The binder covers a surface of strands and neighboring loops on an ankyrin repeat-containing protein from Leptolyngbya. It is a 76-residue minibinder, and each trial makes one or more swaps in the best design so far. All structures and outcomes here are expectations from a computational model, and real binding may differ.

Target sequence: MSRFYNDVVVYDGQGNFQIYGYPTTVFPPTNFHTATWVAGWIYIIGNLGYLGDRTIGETPVYRLNCSTFAIEKVTTCGEALGWIHKHRAVLSHGQIHISGGKIWAIQQDKPTLVDHTEAYFLDLEQPCWHRVET

Starting binder: MSKYIFIIVLEGKDKDGNEVSYLVIFLPQFDPSEDPAEVVEKKNDELVEELKKYFERYGDINLELLNFDFVYIREE

Backbone model:
Amino acid sequence: MSRFYNDVVVYDGQGNFQIYGYPTTVFPPTNFHTATWVAGWIYIIGNLGYLGDRTIGETPVYRLNCSTFAIEKVTTCGEALGWIHKHRAVLSHGQIHISGGKIWAIQQDKPTLVDHTEAYFLDLEQPCWHRVET
Amino acid sequence: MSKYIFIIVLEGKDKDGNEVSYLVIFLPQFDPSEDPAEVVEKKNDELVEELKKYFERYGDINLELLNFDFVYIREE
């Protein structure tokens, strides 16, 4: 059985650990996400999660305030790339670019993990997802 | 004095073989004369050992299987 955690560990480099625990309604158990710092926030994008908690067609986006360590869900517009995990995230020109990984999707009437072969970016000003056309 | 935030997403397996993932925020203080990349490289083994001790105390984590990446950001 898999165990997924939603705690955030803060370490000062001198043997002191601070643990921030969150209600699951604020920040669910999350694994294989990325973490990208932008302007005082850490954007937490993606999740595999427990089987019953996966939502086809949604992309989980949360952000952590680096001053308070509070976490909030980020509501995005545009076409979401899907329930993605094990992807890459790179900050470039104020946008978070997503590539690779796997998405939880319906294939032959069954949910399964499929390879993600497209590129997306999250424009943080709105925020909105954009698919990169090739 | 520049302030750096190191963002670490730990991936590994617990003692039962379950995959686990954690977000760790590392907030070291730097001497202004130090190169942040050198400090992180020197502290890598120390950081791994401190995280291993921590997770062994609080969980079923097999720290011999932990992998992690560092991403650091200079705060202005």

## Trial 1: Loop and helix

What follows from changing the binder's loop residue Leu27 to Phe, along with Leu47 to Ile and Tyr54 to Phe in its helix? The set is predicted to be neutral, so the starting design stays. Phe27 keeps leucine's contacts with target Val10 and Tyr11 and also reaches Phe69, but Ile47 loses touch with Tyr11. Phe54 meets the same target residues as tyrosine did. Gain and loss may cancel.

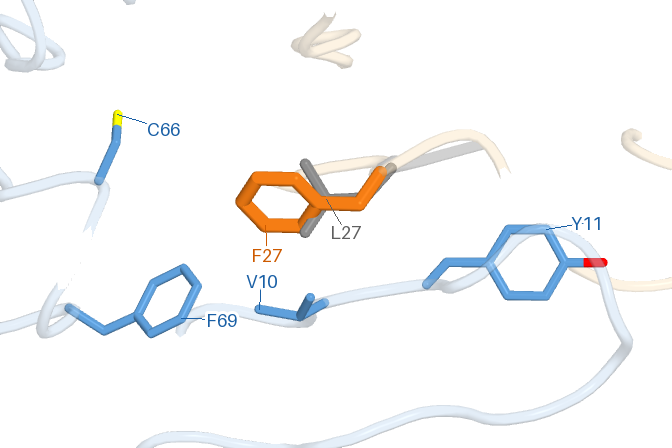
Binder Leu27 to Phe near target Val10, Tyr11 and Phe69, with the old side chain gray, the new one orange and target residues blue. Each close-up shows one of several predicted models, with close polar atoms joined by dashes; a bond that most other predictions lack is treated as absent in the text.

## Trial 2: Position 26

How does Phe26 to Met, on the binder's second strand, fare? It is predicted to be beneficial and is carried forward. The ring lay against target Tyr11, Asp12 and Gly13, whereas methionine touches only Tyr11. Elsewhere, binder Glu11 and Asn18 gain hydrogen bonds to the backbone of target Phe32 and Arg3, while some other contacts go. A flexible side chain may let the strand settle better.

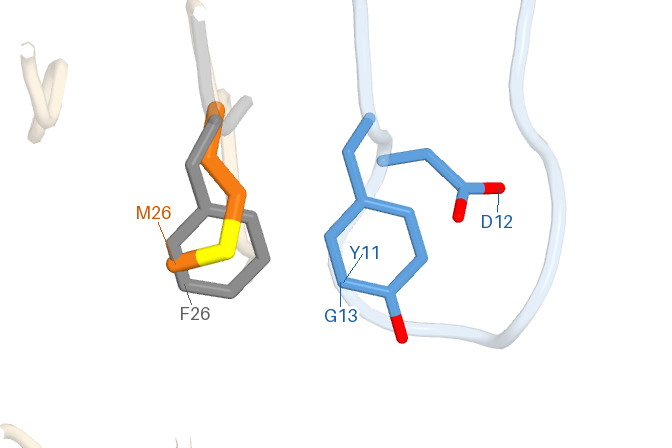
Binder Phe26 to Met beside target Tyr11, Asp12 and Gly13.

## Trial 3: Second and third strands

What about Ser21 to Thr on the binder's second strand, with Ile73 to Val on its third? The pair is inferior by the score and is dropped. Ser21 hydrogen-bonded to the backbone of target Tyr5 and Thr30. Threonine loses those bonds and rests against Asn31 and His33. Val73 still meets target Trp37, so the contacts cast more suspicion on position 21.

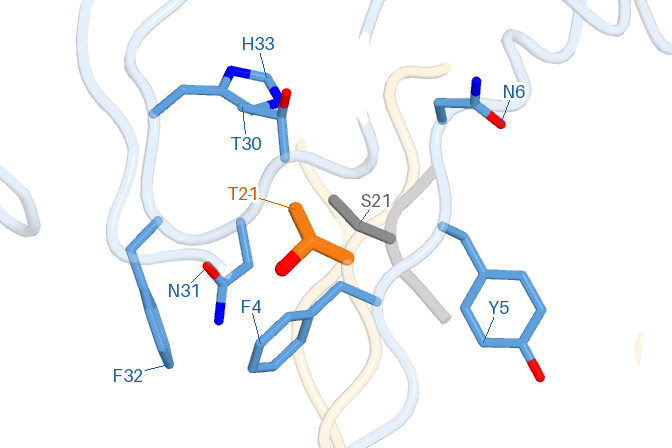
Binder Ser21 to Thr among target Tyr5, Thr30, Asn31 and His33.

## Trial 4: Positions 19, 20 and 29

How does the binder respond to Glu19 to Lys and Val20 to Ala on its second strand, plus Gln29 to Glu in a loop? The prediction is strongly deleterious, and none is kept. Lys19 retains the backbone pairing with target Arg3 but loses it with Tyr5. Ala20 offers Tyr5 less nonpolar surface, and position 29 remains peripheral. Weaker strand pairing is a plausible cause, though no swap is isolated.

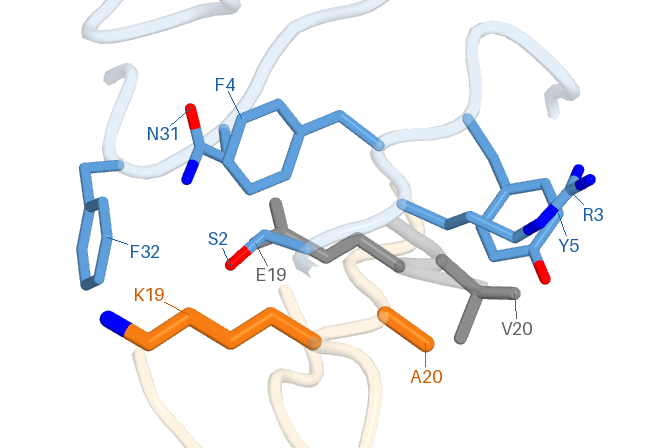
Binder Glu19 to Lys and Val20 to Ala near target Arg3, Phe4 and Tyr5.

## Trial 5: Position 54

What does Tyr54 to Phe do alone in the binder's helix? It is predicted to be harmful, so tyrosine stays. In the best design so far, Tyr54 touches target Phe17, and phenylalanine adds Val9 and Ile19. That nonpolar patch should suit a ring without a hydroxyl, so the local contacts do not explain the result. The hydrogen bonds gained in trial 2 disappear, which may matter more.

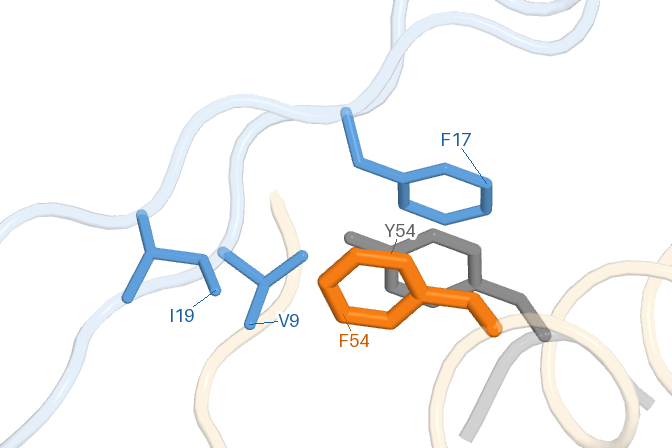
Binder Tyr54 to Phe facing target Val9, Phe17 and Ile19.

## Trial 6: Position 21

And Ser21 to Thr by itself? This design is inferior by the score and is set aside. Threonine bonds to the backbone of target Phe32 but gives up serine's bonds to Tyr5 and Thr30. Its extra methyl group may fit poorly with this arrangement of the binder's strand. The swap alone could account for the decline in trial 3.

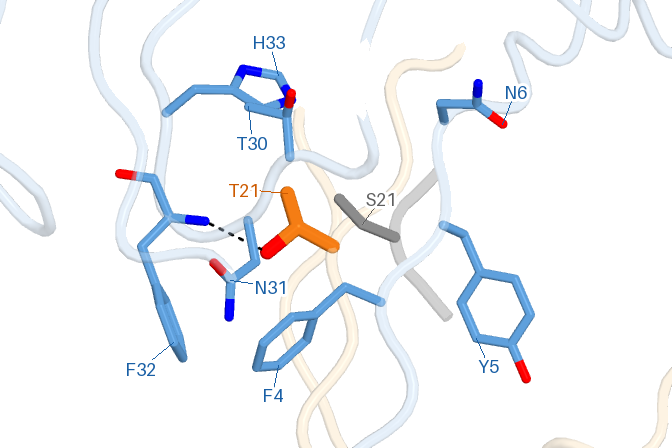
Binder Ser21 to Thr with target Tyr5, Thr30, Phe32 and His33.

## Trial 7: First strand and helix

What happens with Val9 to Leu on the binder's first strand, plus Tyr54 to Phe and Gly59 to Arg in its helix? The combination is superior by the score, and all three are carried forward. The longer Leu9 trades target His33 for Thr34 and Ala35, and Phe54 spans target Val9, Phe17 and Ile19. Where glycine made no lasting contact, Arg59 lies against target Tyr5 and forms a salt bridge with Asp7. Since Phe54 alone was unfavorable, its companions probably matter, but their shares are unknown.

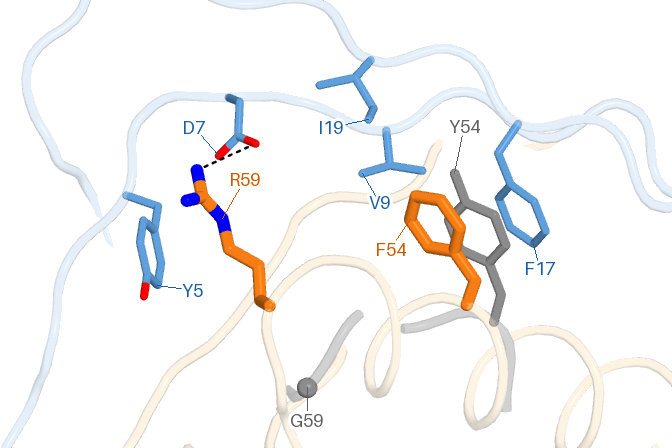
Binder Tyr54 to Phe and Gly59 to Arg with target Tyr5, Asp7, Val9, Phe17 and Ile19.

## Trial 8: Positions 19 and 26

How do Glu19 to Leu and Met26 to Leu fare on the binder's second strand? They are predicted to be harmless but bring no gain, and are not adopted. Leu19 loses contact with target Ser2 yet preserves the backbone bonds to Met1 and Arg3, which need no particular side chain. Leu26 lets go of target Gly13 but still meets Tyr11.

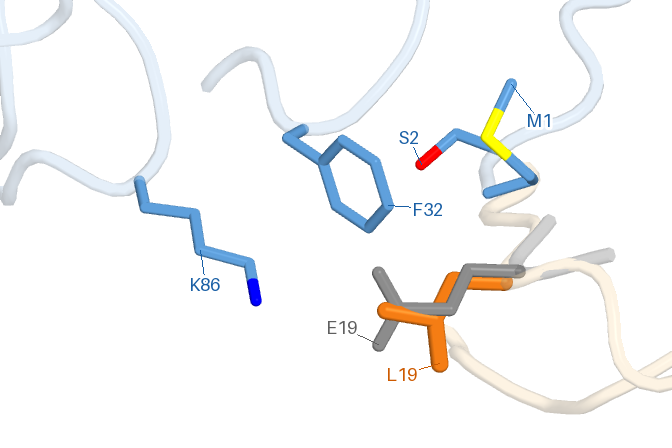
Binder Glu19 to Leu near target Met1, Ser2 and Phe32.

## Trial 9: Positions 24 and 50

What comes of Val24 to Gln on the binder's second strand and Glu50 to Lys in its helix? The pair is far inferior by the score and is discarded. Gln24 keeps valine's contact with target Val9 and adds a hydrogen bond to its backbone. Lys50 settles against target Tyr11, which glutamate only grazed. However, binder Tyr22 loses its bond to target Asp7. Putting a polar amide in place of a strand-favoring valine may be costly, as may the charge reversal.

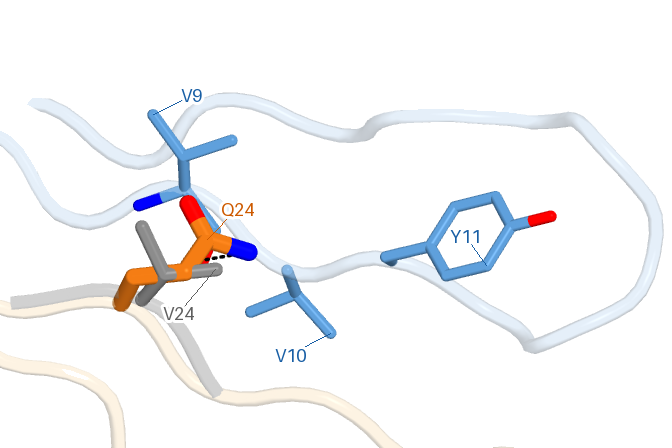
Binder Val24 to Gln beside target Val9, Val10 and Tyr11.

## Trial 10: Positions 11 and 47

What is the effect of Glu11 to Asp on the binder's first strand, with Leu47 to Phe in its helix? The predicted effect is neutral, and the best design so far stands. The shorter Asp11 no longer reaches target Phe32, while Phe47 meets Gly13 instead of Tyr11. Neither original contact appears essential.

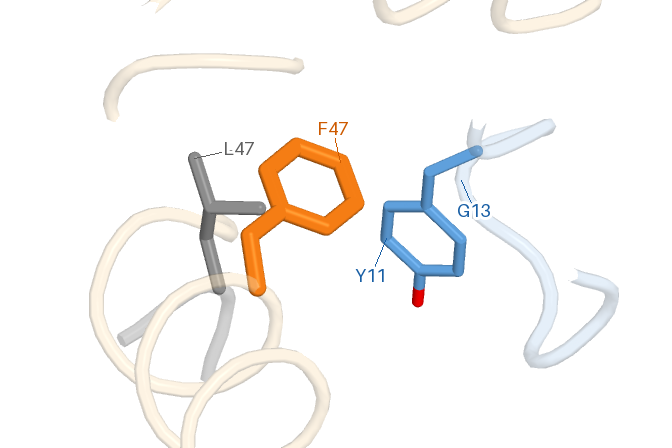
Binder Leu47 to Phe near target Tyr11 and Gly13.

## Trial 11: Positions 14 and 23

How does the design take Asp14 to Glu on its first strand and Leu23 to Arg on its second? Together they are predicted to be very harmful and are rejected. Glu14, previously marginal as aspartate, gains a salt bridge with target Arg3 and a hydrogen bond to Tyr5. Arg23 bonds to target Tyr5, Asp7, Thr30 and His33, but loses leucine's contact with Ile44. These polar bonds may not repay the cost of placing a charge in a largely nonpolar site.

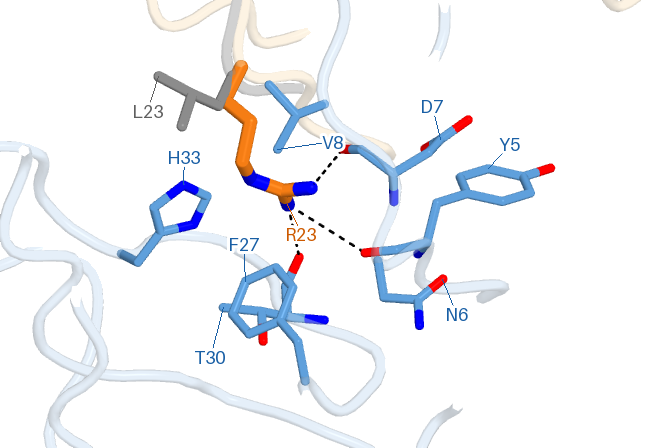
Binder Leu23 to Arg among target Tyr5, Asp7, Val8, Thr30 and His33.

## Trial 12: Positions 21, 54 and 73

What if the binder takes Ser21 to Leu and Ile73 to Gln on its strands, and Phe54 to Leu in its helix? The result is much inferior by the score, so none is retained. Leu21 lacks a hydroxyl and loses serine's bond to the backbone of target Phe32. Leu54 keeps target Phe17 but misses Val9 and Ile19, and Gln73 sets a polar group against Trp37. Any of these could contribute.

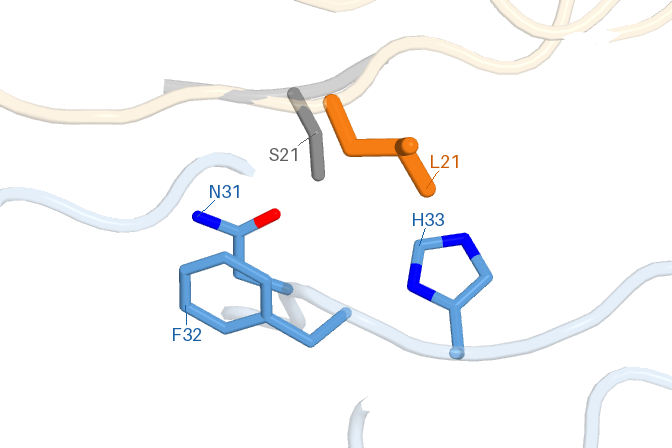
Binder Ser21 to Leu beside target Asn31, Phe32 and His33.

## Trial 13: Position 23

What does Leu23 to Asn do on the binder's second strand? It is predicted to be severely deleterious, and leucine stays. Asparagine hydrogen-bonds to target His33 but loses Val8, Ile44 and the backbone pairing with Val9. As a lone swap, this is good evidence that the site favors a nonpolar side chain, in keeping with trial 11.

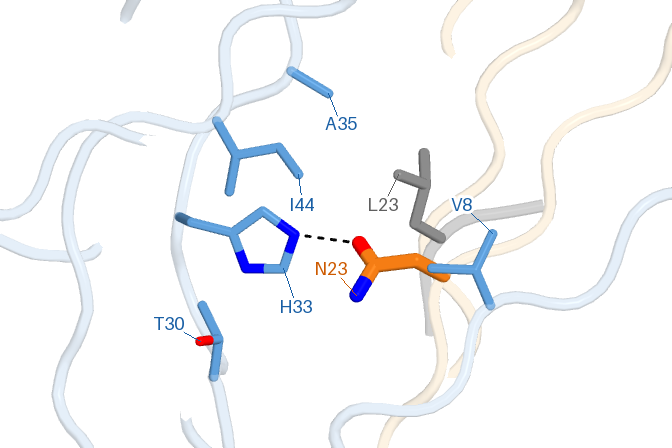
Binder Leu23 to Asn near target Val8, His33 and Ile44.

## Trial 14: Positions 22 and 73

How do Tyr22 to Thr on the binder's second strand and Ile73 to Pro on its third turn out? They are far inferior by the score and go no further. Tyrosine covered target Tyr5, Asp7 and Val9 and hydrogen-bonded to Asp7, whereas the short threonine only brushes the last two. Pro73 still touches target Trp37, but proline lacks a backbone NH and may disturb its strand. Binder Glu19 also loses its pairing with target Met1 and Arg3.

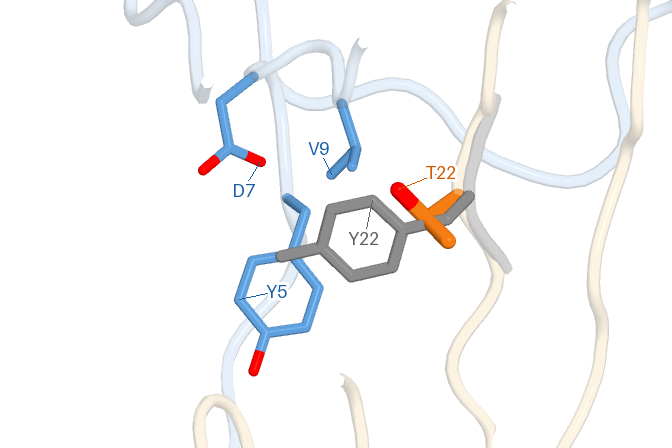
Binder Tyr22 to Thr near target Tyr5, Asp7 and Val9.

## Trial 15: Positions 7, 23 and 24

What results from Ile7 to Trp, Leu23 to Met and Val24 to Leu on the binder's strands? A large harmful effect is predicted, and the swaps are abandoned. Trp7 meets target Ala35 instead of Ile42. Met23 merely skims target His33, losing Val8, Ile44 and the backbone pairing with Val9, although Leu24 still touches Val9. All three swaps are nonpolar, so shape probably matters too, and the bulky tryptophan may push the binder out of place.

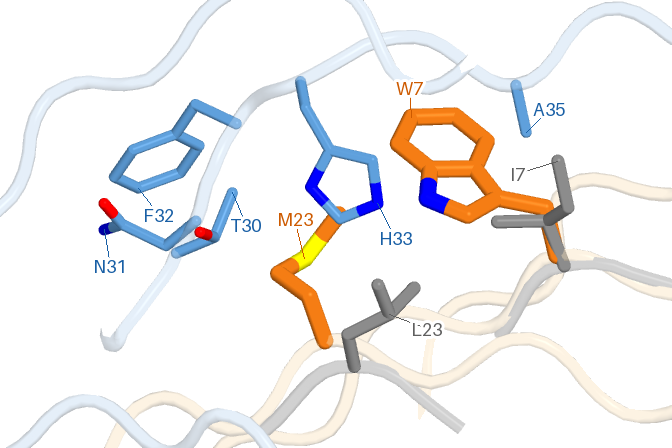
Binder Leu23 to Met and Ile7 to Trp near target His33 and Ala35, with the old binder laid onto the new pose.

## Trial 16: Positions 19 and 21

What about Glu19 to Trp together with Ser21 to Thr on the binder's second strand? The pair is predicted to be helpful and is carried forward. Position 19 gives up its pairing with target Met1 and Arg3, and instead lies against Phe32 and bonds through its backbone to Asn31. Thr21 keeps serine's bond to the Phe32 backbone and touches Asn31 and His33.

Threonine was unfavorable earlier, but in this background serine had already lost its bonds to target Tyr5 and Thr30. That difference, the aromatic contact made by Trp19, or both may explain the reversal.

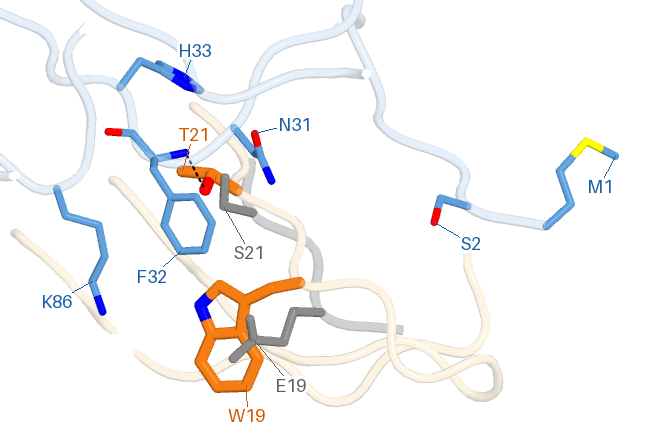
Binder Glu19 to Trp and Ser21 to Thr with target Met1, Asn31, Phe32 and His33.

## Trial 17: Position 5

How does Ile5 to Met fare on the binder's first strand? It is predicted to be neutral, and isoleucine is kept. Methionine preserves the contact with target Cys66 and extends to Trp37, but the added reach brings no evident benefit.

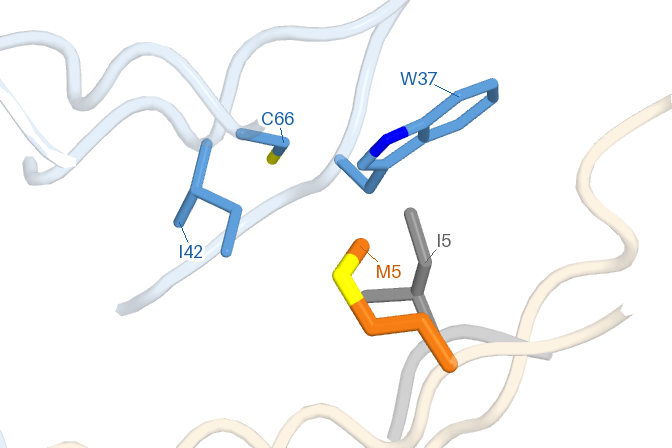
Binder Ile5 to Met near target Trp37, Ile42 and Cys66.

## What this target favors

The best design overall comes from trial 16. It is far superior to the start by the score, and its interface is predicted with confidence. It carries Val9 to Leu, Glu19 to Trp, Ser21 to Thr, Phe26 to Met, Tyr54 to Phe and Gly59 to Arg.

Final binder: MSKYIFIILLEGKDKDGNWVTYLVIMLPQFDPSEDPAEVVEKKNDELVEELKKFFERYRDINLELLNFDFVYIREE

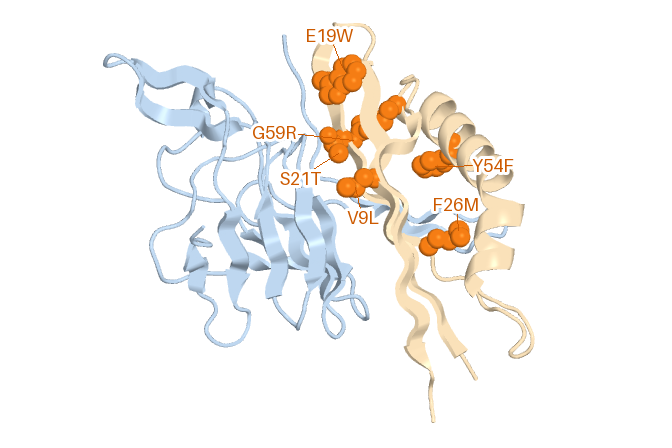
The final complex, with the target pale blue, the binder pale orange and side chains that differ from the start as orange spheres.

The predictions favor a binder strand that pairs with the target's backbone at Val9 and Tyr11, through binder positions 23, 25 and 27. Nonpolar side chains support it: Leu23 against target Val8 and Ile44, Val24 against Val9, and the untested Ile25 against Ile42, Leu64 and Phe69. Aliphatic residues at binder positions 5, 7, 9 and 73 cover the region around target Ala35, Trp37 and Cys66, while position 26 prefers methionine to phenylalanine.

Around this core, the best design sets an aromatic ring at 54 against target Val9, Phe17 and Ile19. Binder Tyr22 and Arg59 supply a hydrogen bond and a positive charge for target Asp7, and Trp19 with a small hydroxyl-bearing residue at 21 engages the loop around target Phe32. These choices are supported in combination, since Phe54 and Thr21 were each unfavorable alone.

The predictions argue most clearly against a polar residue at binder position 23. With less certainty, because the swaps came in groups, they discourage a polar residue at 24, bulk at 7, smaller side chains at 20, 22 or 54, lysine at 19 or 50, leucine at 21, and glutamine or proline at 73. Extra hydrogen bonds are not expected to make up for losing the nonpolar fit and strand pairing.